Designing a minibinder against a Triatoma lipocalin

The chemical problem at this site was to cover greasy phenylalanine and valine side chains while also satisfying the charged groups, hydroxyls and exposed backbone around them. Burying nonpolar surface generally pays, but burying a polar group without a partner is costly. The target was a lipocalin/cytosolic fatty-acid binding domain-containing protein from Triatoma. Every structure and binding outcome here was computed, and none was measured.

Target sequence: MTGFNPTSFFNGTWYVTHVKDKTSASVCQTFTTSTQDGKYKVEYKYNNGGQEYTVTCLTDQGGSPKLTFSCTRGESSTFQAEFTIMDTDYNDYAVFYRCVTFTSGSKADNYLVLRRDNSKKEIPAQAKSLTDPLDLKTCELTRTFVL

Starting 70-residue binder: MTEEERERRREALKRALRNAPGNSIPFYGPDDPDGPADPGEVIDKMTPQDFEALEMFFGIDFEELIRDAQ

Here is the predicted structure of the unmutated complex.
């Protein structure tokens, strides 16, 4: 992807609608994005063991779609992840790559489709050349259930 | 985290990945990001921080996995 504009991307809400590895319903997250003190911020919540946690990720990188974020859960849990925006039109969809490096240096990753409008349940045609080989799984039902 | 708790988490995660329908978390080695790594070897080296990263980024609930492994 060329000409990436992080200020346009990290503004407002992104809903995860598809994932390659759906290890739990908790990967189907909602990202709240903004700019904070010259840094780009991604925040999301997840539930684990009956508790709700908030993850806050910050980066000061701006001109590249490949960004290293420092993510914090609570006061003591800080971790780095590489976020890559593979494709986006800023106003509707994104194809998003997330890679985590463990302490040993080994890595794990996931691929996500993000939408600005959670009611849009399909991968947009513009993204299918990137997403068709990934065999993504939908977050539908998990994200629309109210229990 | 005690070594006993780390071992319970390692074993529960290995069991869950063996039983996952169709997919598992793809692990990669440190020197070859395109080459698969043996999940058992990666999991054996995980620290408490690495387990938190699995929770934060992959939605893994270790209390649930440990319950299901018993």
């Amino acid at each position: 992807m060329t000409g990436f504009n992080p200020t346009s991307f990290f503004n407002g809400t992104w809903y995860v609608t598809h994932v390659k590895d759906k290890t739990s319903a908790s990967v189907c997250q909602t990202f709240t994005t903004s700019t904070q003190d010259g840094k780009y911020k991604v925040e999301y919540k997840y539930n684990n063991g009956g508790q709700e946690y908030t993850v806050t990720c910050l980066t000061d990188q701006g001109g590249s779609p490949k960004l290293t974020f420092s993510c914090t859960r609570g006061e003591s849990s800080t971790f780095q992840a590489e976020f890559t925006i593979m494709d986006t039109d800023y106003n509707d969809y994104a194809v998003f790559y997330r890679c985590v490096t463990f302490t040993s240096g080994s890595k794990a990753d996931n691929y996500l489709v993000l939408r600005r409008d959670n009611s849009k349940k399909e991968i947009p045609a513009q993204a299918k050349s990137l997403t068709d080989p990934l065999d993504l799984k939908t977050c539908e039902l998990t994200r629309t259930f109210v229990l | 985290m005690t070594e006993e708790e780390r071992e319970r988490r390692r074993e529960a995660l290995k069991r869950a990945l063996r039983n996952a329908p169709g997919n598992s978390i793809p692990f990669y080695g440190p020197d070859d990001p395109d080459g698969p790594a043996d999940p058992g070897e990666v999991i054996d080296k995980m620290t408490p921080q690495d387990f938190e990263a699995l929770e934060m980024f992959f939605g893994i609930d270790f209390e649930e996995l440990i319950r299901d492994a018993q």

In the starting model, the binder's third helix lay across the target's Tyr46, Arg73, Phe79, Val100 and Phe102, while a short binder strand paired with the backbone of target Lys107. Each mutant was made from, and compared with, the best design so far, called the parent. All changes were in the binder.

The first mutant combined Leu54 to Met, Gly59 to Thr and Ile60 to Gly. Modelled with the target, it seemed a weaker binder. Met54 still touched target Phe102, and Thr59 added hydrogen bonds to the target's Ser24, Ser26 and Val27, but Gly60 lost a backbone hydrogen bond to target Asn48. Moving the glycine may have strained the turn leaving the helix, offsetting the new bonds.

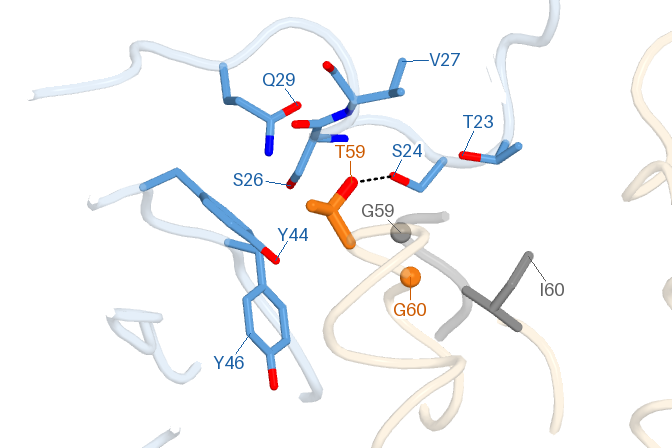
Gly59 to Thr and Ile60 to Gly near target Ser24, Ser26, Val27, Tyr44 and Tyr46, with old side chains gray, new ones orange and target residues blue. Throughout, dashed lines are the polar contacts of just the one model drawn; a bond that most other predictions lack is treated as absent in the text.

With Ile25 to Pro and Gln49 to Arg, the model rated binding as equal to the parent's. Pro25 kept the contact with target Thr23 and also reached Ala108. Arg49 did what glutamine had done, bonding to the backbone of target Thr78 and resting on Phe79, so its charge found no evident use. The parent stayed.

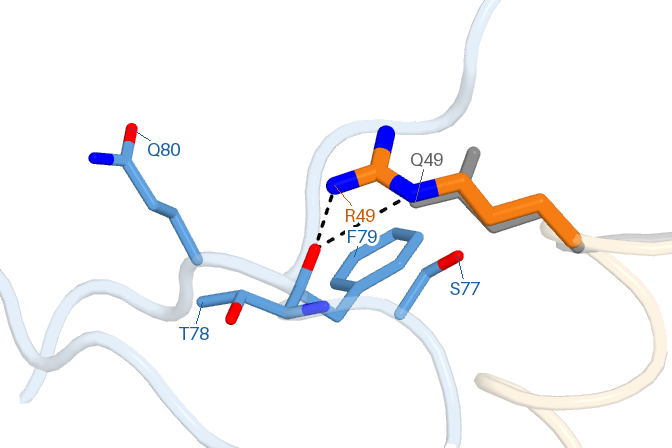
Gln49 to Arg beside target Ser77, Thr78, Phe79 and Gln80.

With Gly29 to Ile and Pro48 to Ala, predicted binding held steady. Isoleucine settled against target Ser106, which glycine had only grazed, but a small polar residue offers little nonpolar surface to bury. Neither residue at position 48 made a lasting contact, and neither change was kept.

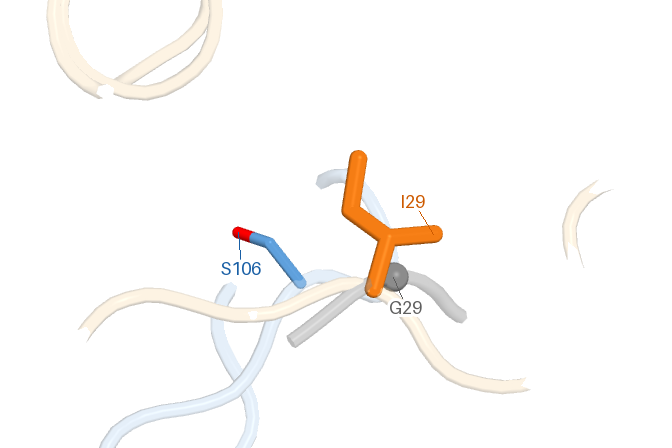
Gly29 to Ile beside target Ser106.

The mutant carrying Ser24 to Ala, Pro26 to Thr and Phe57 to Met probably bound better, by prediction, and became the parent. Where serine had hardly touched the target, Ala24 nestled against its Val146 and Leu147, joined there by the binder's Pro21 and Ile25. Thr26 remained marginal, though unlike proline it had a backbone NH to offer. Met57 kept the target's Phe79, Arg98 and Val100 but gave up Cys71 and Ala81. The new nonpolar patch may have helped, but the three changes could not be separated.

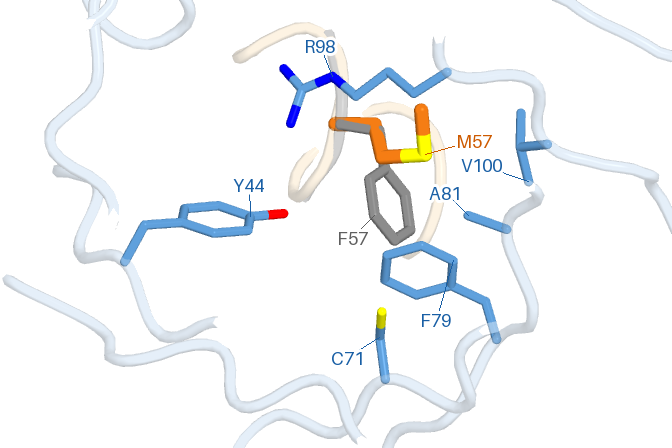
Phe57 to Met among target Tyr44, Cys71, Phe79, Ala81, Arg98 and Val100.

Tyr28 to His with Met46 to Leu gave a seemingly stronger binder in the model, and both were carried forward. His28 reproduced tyrosine's contacts with the target's Lys107 and Asp109, and Leu46 covered target Phe102 as methionine had. The visible gains lay nearby, where Thr26 now hydrogen-bonded to target Asp21 and the Ala24 backbone to target Thr23. Perhaps the strand had seated more snugly.

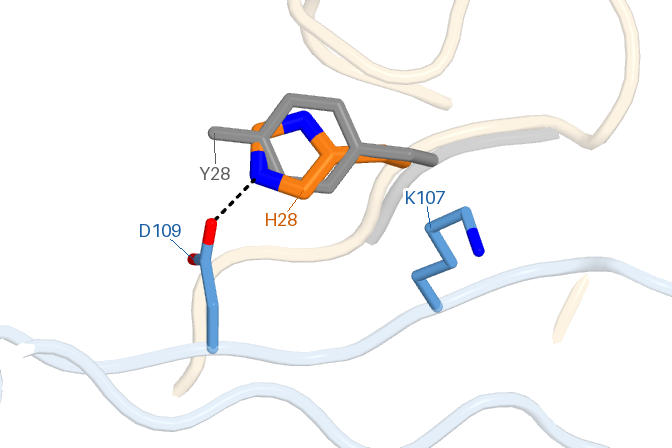
Tyr28 to His beside target Lys107 and Asp109.

For Pro30 to Ala with Gln49 to Arg, the model reckoned binding as good as the parent's. Ala30 kept target Gly105 but let go of Ser106, while Arg49 added a hydrogen bond to the side chain of target Thr78. These small shifts at the rim apparently mattered little, and neither change was adopted.

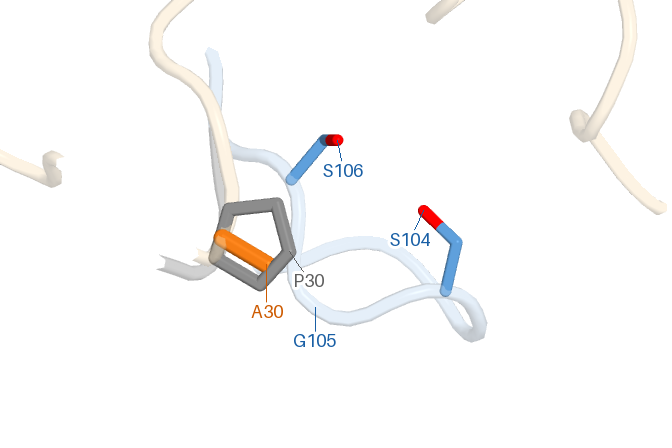
Pro30 to Ala beside target Ser104, Gly105 and Ser106.

With Ala20 to Met and Leu54 to Phe, predicted binding weakened sharply. Met20 reached target Thr23, and Phe54 met target Phe102 just as leucine had. However, the binder's Leu17 and Pro21 came off the target's Leu147 and Val146. Either larger side chain could have crowded the binder and displaced that segment.

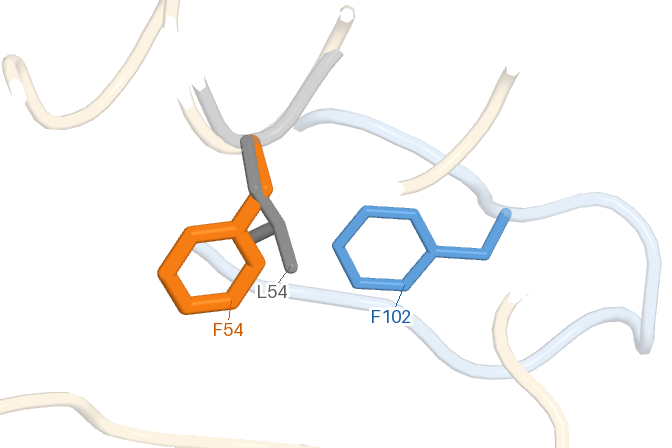
Leu54 to Phe against target Phe102.

The mutant with Ala24 to Gln and Met57 back to Phe was expected to bind about equally, so the parent stayed. Gln24 lost alanine's hold on the target's Thr23, Val146 and Leu147, whereas Phe57 kept all of methionine's partners and added target Asp109. A loss and a gain may have cancelled, or neither mattered much. Either way, methionine did not look essential.

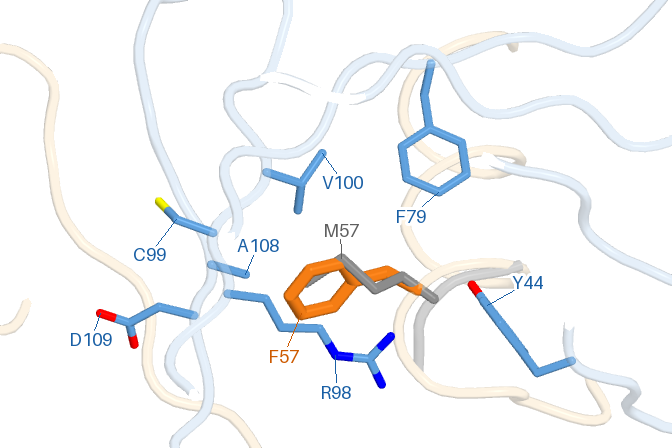
Met57 to Phe among target Tyr44, Phe79, Arg98, Val100 and Asp109.

Leu13 to Phe with Gly40 to Asp looked stronger in the modelled complex and became the parent. Phe13, like leucine, only brushed target Leu147, and position 40 had no stable contact before or after. Binder Ile25 shifted from target Thr23 to Ala108, but the contacts did not really explain the gain. A steadier binder fold was one possibility, since glycine is a poor helix former.

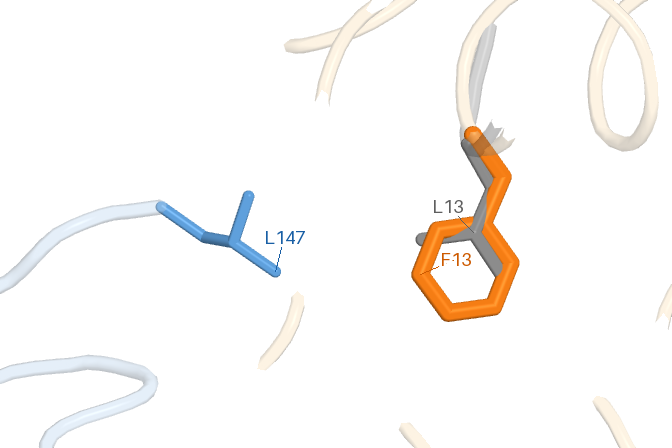
Leu13 to Phe near target Leu147.

Phe13 back to Leu, Thr26 to Val and Glu55 to Gln made, by the model's reckoning, a far weaker binder. Leu13 had no lasting contact. Val26 lost threonine's hydrogen bonds to target Asp21 and the backbone pairing with target Asp109 seen in this parent. Gln55 still leaned on target Tyr46, but lost the hydrogen bond to it and the salt bridge to target Arg73. Both replacements nearly preserved shape, which suggested that a hydroxyl, a charge or both had mattered.

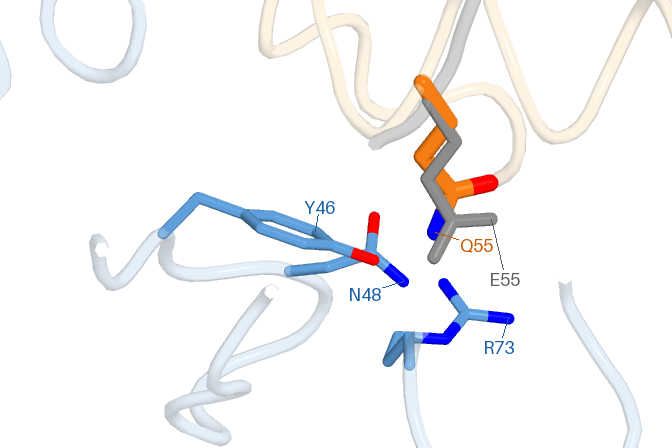
Glu55 to Gln beside target Tyr46, Asn48 and Arg73.

With Glu55 to Trp and Asp61 to Tyr, computed binding fell steeply. Trp55 held none of glutamate's contacts with the target's Tyr46, Asn48 and Arg73. Tyr61 stayed against target Asn48 but lost the hydrogen bond to the Gly49 backbone. Binder Glu52 picked up a salt bridge to target Arg73, evidently without making up the difference. This polar edge seemed to suit carboxylates better than rings.

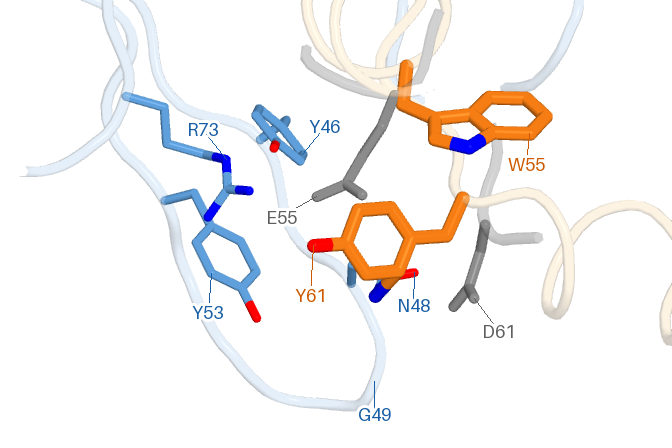
Glu55 to Trp and Asp61 to Tyr near target Tyr46, Asn48, Gly49, Tyr53 and Arg73.

The mutant with His28 back to Tyr and Pro30 to Ala was predicted to bind worse. Tyr28 kept its bonds to the target's Lys107 and Asp109, and Ala30 again released target Ser106. Nearby, Thr26 lost a hydrogen bond to target Asp21 and its backbone pairing with Asp109. Since Ala30 had been tolerated earlier, the larger ring was the likelier cause, perhaps by unsettling the strand.

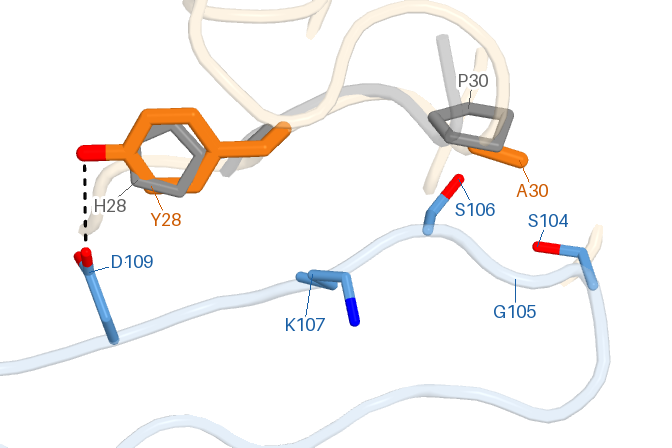
His28 to Tyr and Pro30 to Ala beside target Ser104 to Lys107 and Asp109.

Leu46 to Asn, Asp50 to Tyr and Ile60 to Val gave a seemingly much weaker binder, which the model could not place reliably on the target. In the parent, Leu46 and Asp50 had covered target Phe102, Asp50 had hydrogen-bonded to the backbone and side chain of target Thr103, and Ile60 had touched the target's Thr23 and Leu147. Losing both nonpolar cover and a polar anchor was a plausible cause, though there were no trustworthy new contacts to check.

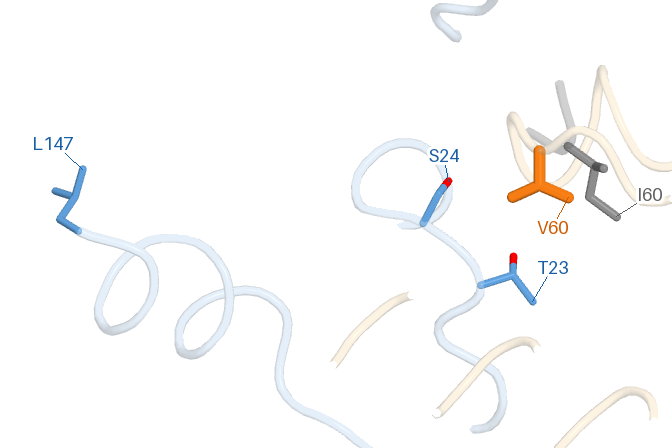
Ile60 to Val near target Thr23, Ser24 and Leu147.

The model rated Glu52 to Asp, Leu54 to Trp and Glu55 to Phe far below the parent. Asp52 kept the hydrogen bond to target Ser77 and gained a salt bridge to Arg73, while Trp54 touched target Ala108 as well as Phe102. Phe55 lay against the target's Tyr46 and Asn48 but could not pair with Arg73. Again, a salt bridge from position 52 did not rescue a mutant lacking Glu55, although tryptophan's bulk may also have hurt.

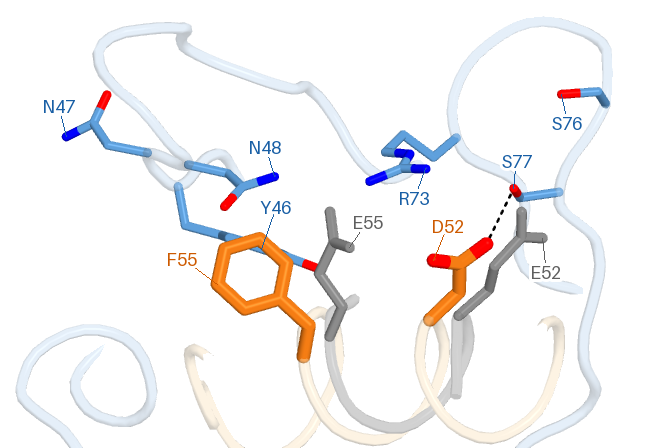
Glu52 to Asp and Glu55 to Phe near target Tyr46, Asn48, Arg73 and Ser77.

With Gly29 to Gln and Phe58 to Leu, predicted binding weakened. Gln29, like glycine, only skimmed the target. Leu58 kept the backbone hydrogen bond to target Ser24 but lost the ring's contacts with the target's Thr23, Ala108 and Asp109. Leucine was probably too small to span that space.

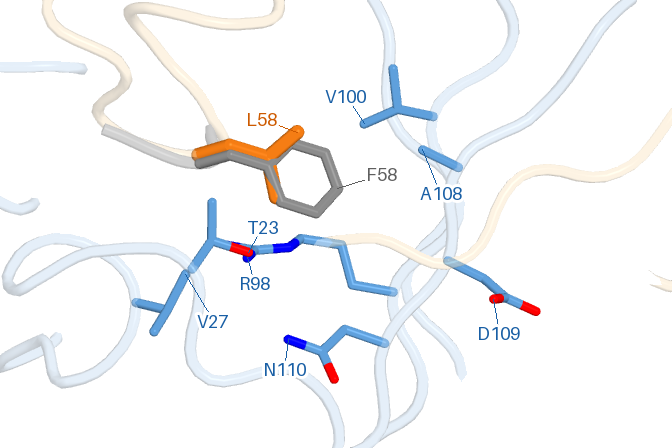
Phe58 to Leu among target Thr23, Val27, Val100, Ala108 and Asp109.

The mutant with Glu7 to Gln, Pro30 to Ala and Lys45 to Glu probably bound about equally, going by the model, and was not kept. Position 7 stayed clear of the target, and Ala30 once more touched only target Gly105. Glu45 rested on target Ser104 as lysine had and added a hydrogen bond, so this neutral partner appeared to accept either charge.

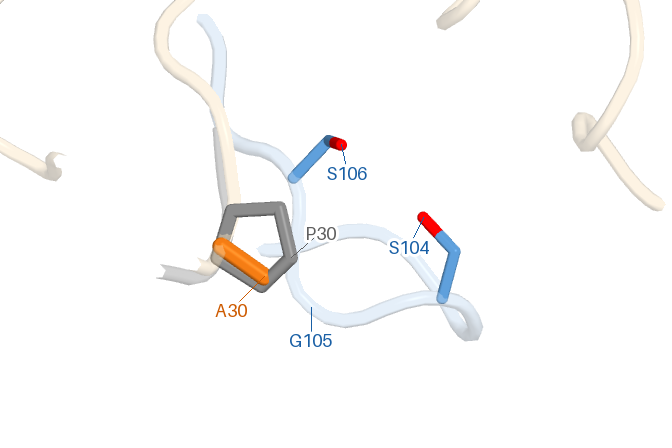
Pro30 to Ala near target Ser104, Gly105 and Ser106.

Ala16 to Leu with Leu46 to Lys seemed a far weaker binder when modelled. Leu16 lost alanine's faint contact with target Leu147, and the binder's Leu17 and Pro21 also left that end of the target. Lys46 still lay on target Phe102 and added a hydrogen bond to Ser106. A partly buried charge where methionine and leucine had fitted may have been costly, though Leu16 could share the blame.

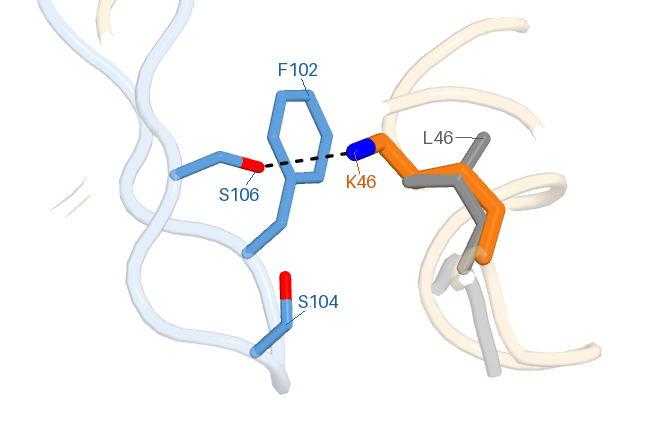
Leu46 to Lys beside target Phe102, Ser104 and Ser106.

The best design overall carried Leu13 to Phe, Ser24 to Ala, Pro26 to Thr, Tyr28 to His, Gly40 to Asp, Met46 to Leu and Phe57 to Met. It was predicted to bind far better than the start, with a confidently modelled interface.

Final sequence: MTEEERERRREAFKRALRNAPGNAITFHGPDDPDGPADPDEVIDKLTPQDFEALEMMFGIDFEELIRDAQ

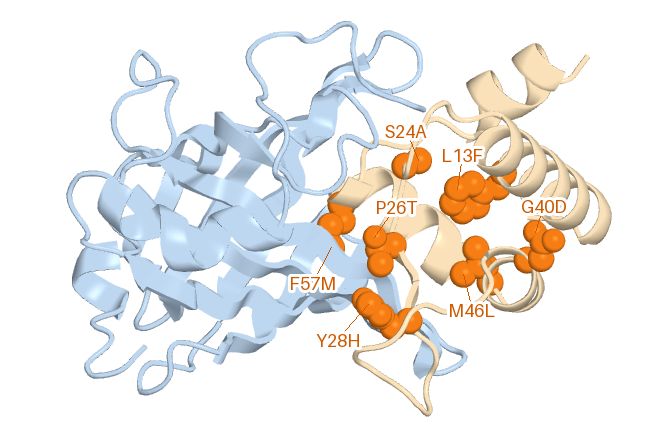
The final complex, with the target pale blue, the binder pale orange and side chains that differ from the start as orange spheres.

Because every mutant combined changes, the lessons for single positions remained inferences. The predictions favored a nonpolar center, with the binder's Phe27, Val42, Leu46 and Leu54 around target Phe102, Met56 and either methionine or phenylalanine at 57 against target Phe79, and the full ring of Phe58 over target Ala108. Around that center they favored matched polar groups: binder Glu55 for the target's Tyr46 and Arg73, binder Asp50 for target Thr103, and the binder's Thr26 and His28 for the target's Asp21, Lys107 and Asp109. Binder Phe13 and Asp40 accompanied a gain without any clear interface role, while positions 30, 45 and 49 appeared tolerant.

The predictions went against mutants that removed the charge at binder position 55, put a polar or charged side chain at 46, placed an aromatic ring at 54, shrank Phe58 or moved the glycine from 59 to 60. They favored preserving the nonpolar center and its polar anchors over collecting extra hydrogen bonds at the rim.